A binder for this site on the DUF2158 domain-containing protein from Snodgrassella had to accommodate several kinds of chemistry at once: the backbone of a strand, a helix bearing aromatic side chains, and a mixture of nonpolar and acidic residues beside them. The structures and outcomes that follow were predicted with a structural model, and although plausible, they have not been verified by experiment.

Target sequence: MNYPNGDEIRAGDILGLEGGMTGLVLCSFDSKDYLPEFDYEFWIDTCKTGIMVDTDVAGLIHYSEPNSNFKLLKRKSKNSLNTSVF

Starting minibinder: QPSSSYRPKFTIFHKNEKNELFSIEIYEDEETGEVKAILRDENGNEIPPEKPGGTDPEVPLAEIVKLFKGKSMSEVIAIIAKLLQ

Computed backbone of the complex, before any changes:
Amino acid sequence: MNYPNGDEIRAGDILGLEGGMTGLVLCSFDSKDYLPEFDYEFWIDTCKTGIMVDTDVAGLIHYSEPNSNFKLLKRKSKNSLNTSVF
Amino acid sequence: QPSSSYRPKFTIFHKNEKNELFSIEIYEDEETGEVKAILRDENGNEIPPEKPGGTDPEVPLAEIVKLFKGKSMSEVIAIIAKLLQ
């Protein structure tokens, strides 16, 4: 799954969304790219493709399709993030 | 699942007070812009729209979906986030 400019969305990205909502990309299922604390084996059977995002206002959102409003705000190292178990 | 004219937009996942995982799947009709929602329990079973369900036992899904008319997807997310509080 990609940003509108064609760049790949990566785990650890801080994602901007419409309405000022933001989120941390926990997982890209398409590329098997996920944060160390993300329970990939639990979620892959349910989600299959797309990305999992821990948002500031709505909790966990799974996006199955690209969104024209996806914006990279910041790219963080996977090892430097403090995340809850997912 | 909705008909083929509906496209999946997103799914919100939430754990209730009993630590039970549920989901709200949001679809949009490409032709009309109409929004549909499917509420599923922790086993993936659809909760009927006329019944109170999920972590909000007092508000059936059919009433919630009426609030989505004319709303952007960010507004739909905001409505759902309030209901999950």
């Amino acid at each position: 799954m990609n940003y509108p400019n064609g760049d790949e969305i990566r785990a650890g990205d801080i994602l901007g969304l419409e309405g000022g909502m933001t989120g941390l990309v926990l997982c890209s299922f398409d590329s098997k790219d996920y944060l160390p604390e993300f329970d990939y084996e639990f979620w892959i059977d349910t989600c299959k493709t797309g990305i999992m995002v821990d948002t500031d206002v709505a909790g966990l959102i799974h996006y199955s399709e690209p969104n024209s409003n996806f914006k990279l705000l910041k790219r963080k190292s996977k090892n430097s993030l403090n995340t809850s178990v997912f | 699942q909705p008909s083929s004219s509906y496209r999946p937009k997103f799914t919100i996942f939430h754990k209730n007070e009993k630590n039970e995982l549920f989901s709200i799947e949001i679809y949009e009709d490409e032709e009309t812009g109409e929004v549909k929602a499917i509420l599923r329990d922790e086993n993936g079973n659809e909760i009927p729209p006329e019944k109170p369900g999920g972590t909000d036992p007092e508000v059936p899904l059919a009433e919630i979906v009426k609030l989505f008319k004319g709303k952007s997807m960010s507004e739909v997310i905001a409505i759902i986030a309030k209901l999950l509080q």

The binder's first strand paired with the target backbone at L60 and H62, its second strand met the target helix, and its second helix lay near target E18, M21 and A58. Each candidate was compared with the template, the best design up to that point.

## Candidate 1: a loop serine

S72→D was predicted to be neutral. Binder S72 had only grazed target E18, and the aspartate found no lasting partner. Small contact shifts along the binder's second helix came with no clear net effect, and the template stayed.

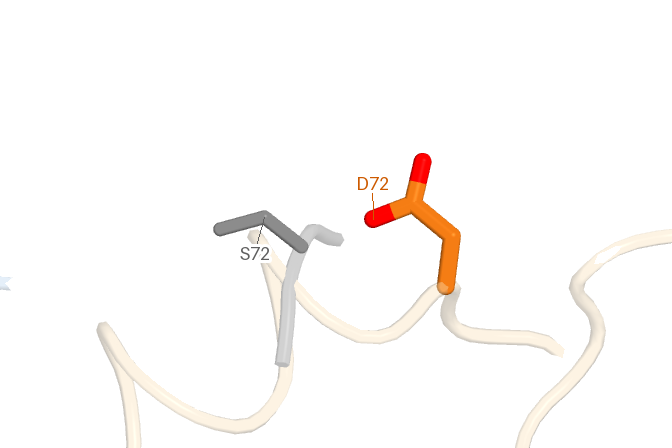
S72→D, with no target residue near enough to draw; close-ups show old side chains in gray, new ones in orange and target residues in blue. Each close-up shows one of several predicted models, with close polar atoms joined by dashes; the text follows the consensus of the predictions, so the two can differ.

## Candidate 2: strand and helix

With F10→Y/I77→V, the modelled interaction got weaker. On the first strand, tyrosine kept the phenylalanine's contacts with target I61 and Y63. On the helix, the shorter valine touched target E18 and M21 but no longer reached I61. Poorer packing there was plausible, although the mutations were not separated.

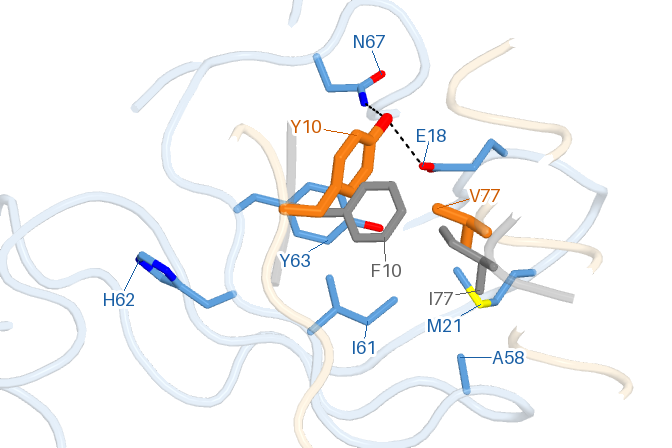
F10→Y/I77→V beside target E18, M21, I61 and Y63.

## Candidate 3: a helix alanine

A81→K raised predicted affinity. Alanine had rested against target A58, whereas lysine lay along G19 and M21 and hydrogen-bonded to the G19 backbone. Binder Q85 also gained a backbone hydrogen bond with target V57. The longer side chain probably helped by reaching surface that alanine could not. This became the template.

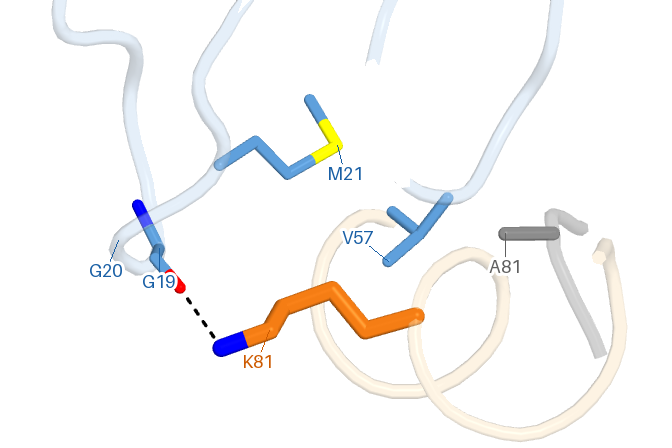
A81→K with target G19, G20, M21 and V57.

## Candidate 4: glycine and arginine

Predicted affinity fell sharply with P8→G/K81→R. Position 8 remained at the fringe of target S64 and E65. Arginine hydrogen-bonded to the target backbone at G19 and G20 and touched V57, but gave up lysine's packing against G19 and M21. Either that loss or glycine's flexibility in the strand could have been responsible.

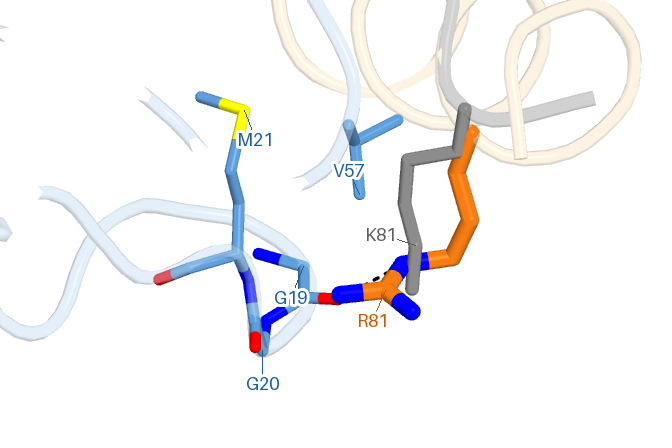
K81→R beside target G19, G20, M21 and V57.

## Candidate 5: positions 9 and 74

K9→L/S74→H was predicted to be strongly deleterious. Leucine, like lysine, only brushed target Y63, S64 and E65, while histidine gained a hydrogen bond to E18. Elsewhere, binder R7 lost its salt bridge to E65, K81 left M21, and Q85 lost its bond to V57. Those losses may have outweighed the gain.

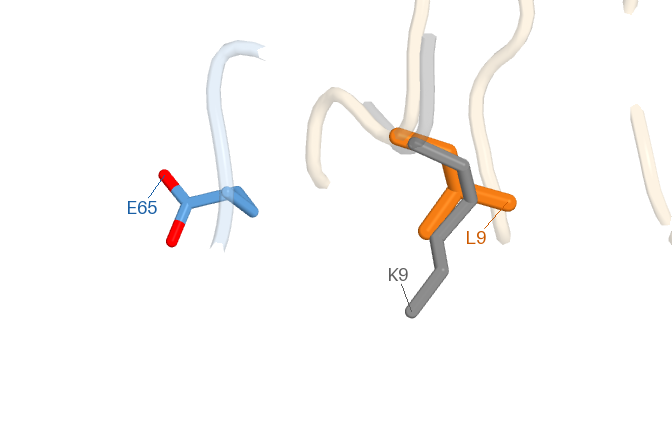
K9→L near target E65.

## Candidate 6: tyrosine and valine

The modelled interaction weakened with K9→Y/I77→V. Tyrosine hydrogen-bonded to target N67, but valine kept only E18, losing M21. The same R7, K81 and Q85 contacts disappeared as in the previous candidate. Both had removed a positive charge near target E65, though neither tested that alone.

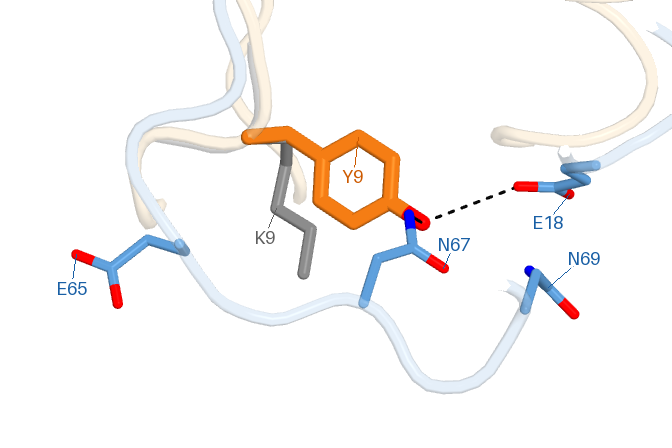
K9→Y with target E18, E65, N67 and N69.

## Candidate 7: the interface margins

P8→L/A78→E was predicted to be beneficial. Leucine skimmed target S64 and E65 much as proline had, and glutamate just reached G19, where alanine had made no steady contact. These contacts did not explain the gain. Replacing proline may have suited the strand, but neither mutation could be credited alone. Both entered the template.

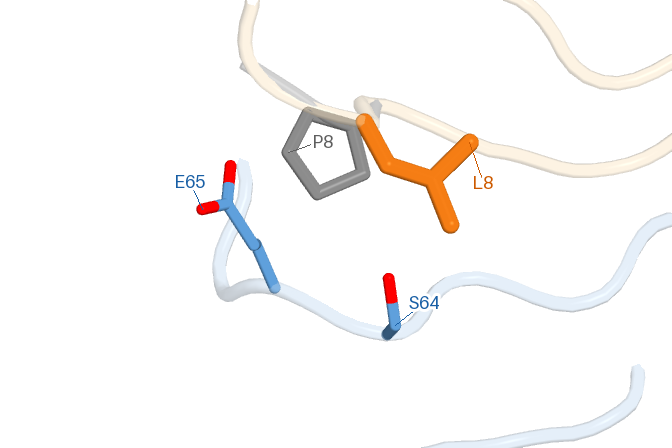
P8→L next to target S64 and E65.

## Candidate 8: both strands

I12→V/L21→K made the modelled interaction much weaker. Valine still touched target I61, but lysine abandoned the leucine's packing against F42 and W43. Binder F13 also lost target H62, and K81 lost its packing on G19. A charged side chain was probably a poor partner for the aromatic patch, although valine may have contributed.

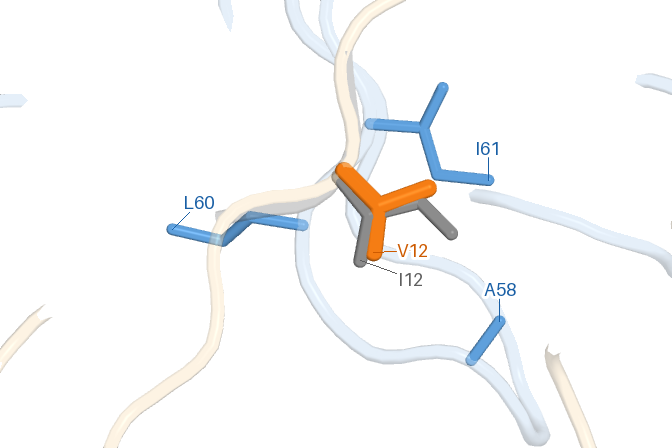
I12→V beside target A58, L60 and I61.

## Candidate 9: asparagine and histidine

For T11→N/K81→H, predicted affinity dropped steeply. Asparagine preserved the backbone bond to target H62. Histidine retained lysine's contacts with G19 and M21 but not V57, which also lost its bond to binder Q85. Asparagine generally favors strands less than threonine does, so the cost could have arisen at either position.

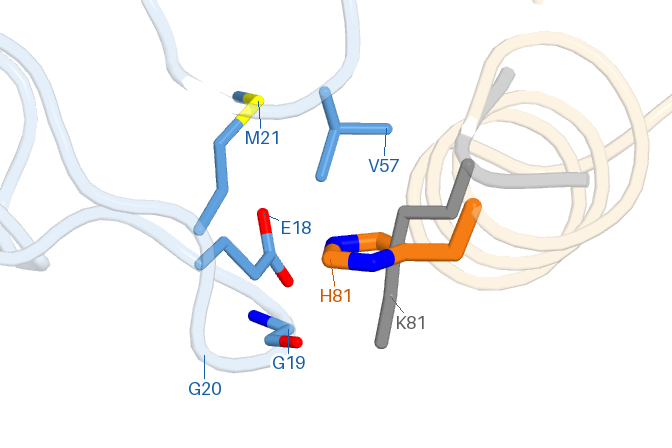
K81→H among target E18, G19, G20, M21 and V57.

## Candidate 10: a helix lysine

K82→R left predicted affinity essentially unchanged. Neither side chain engaged the target steadily, and the positive charge was conserved. The template was retained.

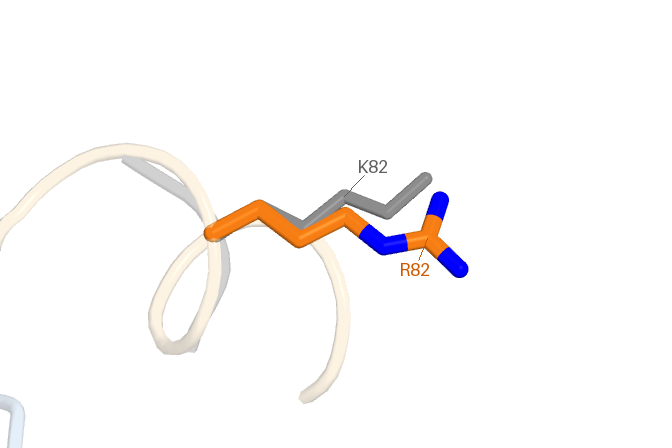
K82→R, with no target residue close enough to show.

## Candidate 11: positions 7 and 81

R7→K/K81→I was predicted to be neutral, so the template stood. Lysine at 7 maintained the salt bridge to target E65. Isoleucine packed against G19 and M21 without the hydrogen bond or the V57 contact, while binder L8 gained a backbone bond to target S64 and L84 reached A58. The hydrogen bond from position 81 thus seemed dispensable in this setting.

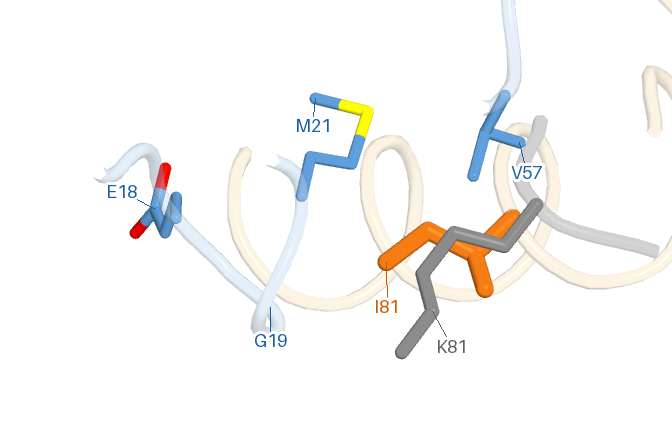
K81→I with target E18, G19, M21 and V57.

## Candidate 12: the second strand

L21→D lowered predicted affinity. Aspartate made no steady contact where leucine had covered target F42 and W43, and binder F13 slipped away from C47 and H62. New contacts from binder K9 and L84 evidently did not compensate. This single mutation supported the inference that position 21 needed a nonpolar side chain.

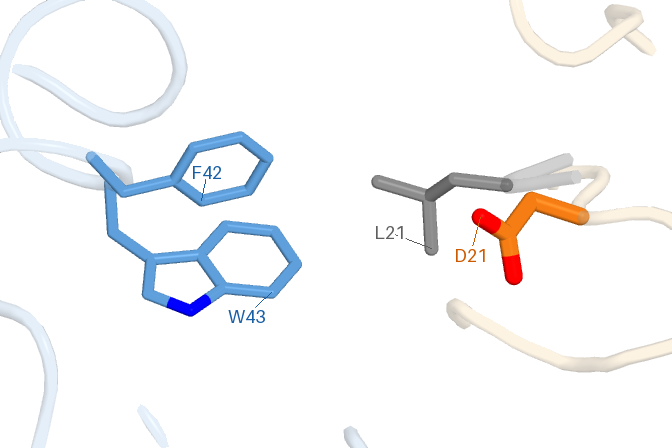
L21→D near target F42 and W43.

## Candidate 13: a helix isoleucine

The modelled interaction became far weaker with I77→A. Alanine still touched target E18, as isoleucine had, but binder K81 lost its packing on G19 and Q85 its bond to V57. The bulk of isoleucine may therefore have helped seat the whole helix.

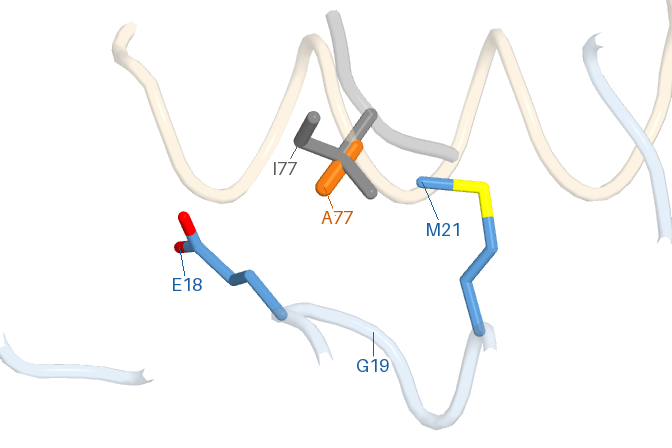
I77→A beside target E18, G19 and M21.

## Candidate 14: positions 13 and 21

F13→L/L21→Q was predicted to be deleterious. Leucine at 13 kept target W43, M52 and the backbone bond to L60, and now packed against L60, but lacked the ring's contacts with T46, C47 and H62. Glutamine lost F42 and W43. Both mutations reduced nonpolar coverage of the target helix, and their effects could not be separated.

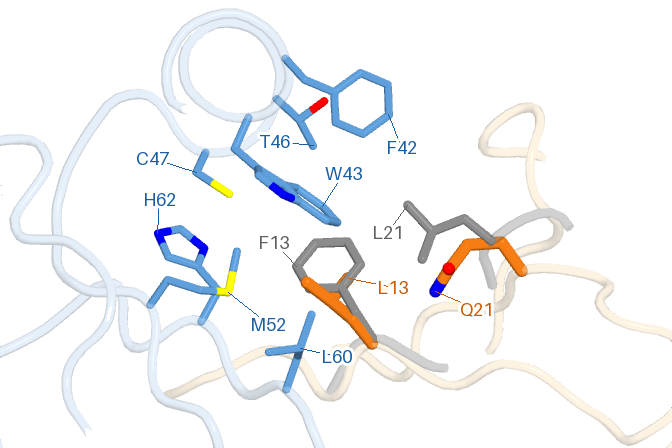
F13→L/L21→Q with target F42, W43, T46, C47, M52, L60 and H62.

## Candidate 15: strand neighbors

Predicted affinity fell a long way with T11→S/I12→Y. Serine kept the backbone bond to target H62, but tyrosine touched A58 instead of I61, and binder K81 no longer packed on G19. The ring may have been too large for isoleucine's place, and both mutations removed the β-branching that tends to stabilize strands.

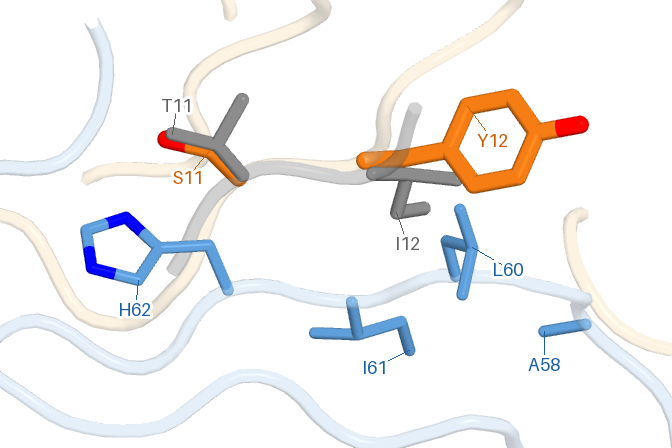
T11→S/I12→Y alongside target A58, L60, I61 and H62.

## Candidate 16: aspartate at 81

K81→D was predicted to be highly deleterious. Aspartate touched only target V57, losing G19 and M21, and the bond from binder Q85 to V57 disappeared. A short, negative side chain could probably reproduce neither lysine's reach nor the nonpolar packing of isoleucine.

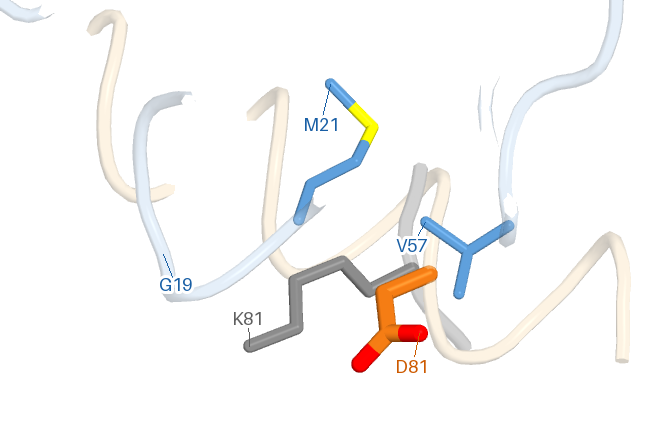
K81→D with target G19, M21 and V57.

## Candidate 17: serine at 77

I77→S left the modelled interaction much weaker. Serine kept contact with target E18 and added a hydrogen bond to it, yet binder K81 lost M21 and Q85 lost V57. As with alanine, missing bulk seemed the likely cause, and the new bond did not make up for it.

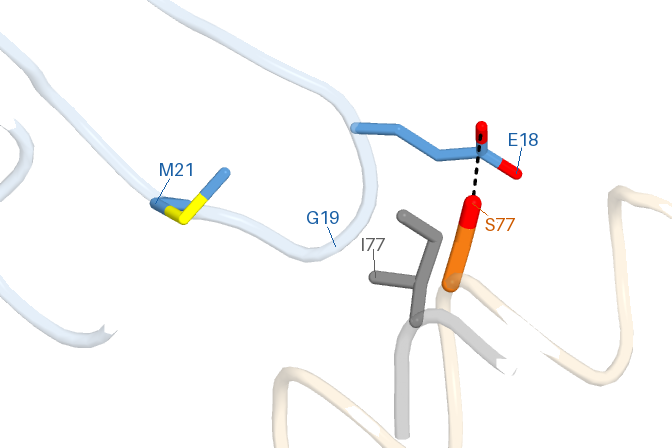
I77→S next to target E18, G19 and M21.

## The resulting design

The best design was candidate 7, which carried P8→L/A78→E/A81→K. Its predicted affinity was far above that of the starting binder, and its interface was modelled with confidence.

Final sequence: QPSSSYRLKFTIFHKNEKNELFSIEIYEDEETGEVKAILRDENGNEIPPEKPGGTDPEVPLAEIVKLFKGKSMSEVIEIIKKLLQ

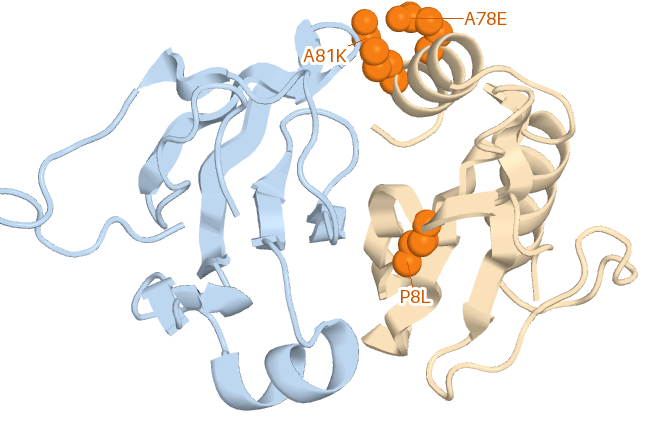
The whole final complex, with the target in pale blue, the binder in pale orange and the side chains that differ from the start as orange spheres.

The predictions favored a binder strand paired through T11 and F13 with the backbone of target H62 and L60, with nonpolar F10 and I12 against I61. They favored covering the target helix with an aromatic ring at 13 and leucine at 21. Positive side chains at 7 and 9 formed salt bridges with target E65 in the final model, though position 9 and the strand residues 10 to 13 were only varied in paired mutations.

On the binder's second helix, the predictions favored bulky isoleucine at 77 and a side chain at 81 that packed against target G19 and M21, either lysine or, alongside R7→K, isoleucine. They argued against polar or charged residues at 21, smaller residues at 77, aspartate at 81, and trading nonpolar packing for an extra hydrogen bond.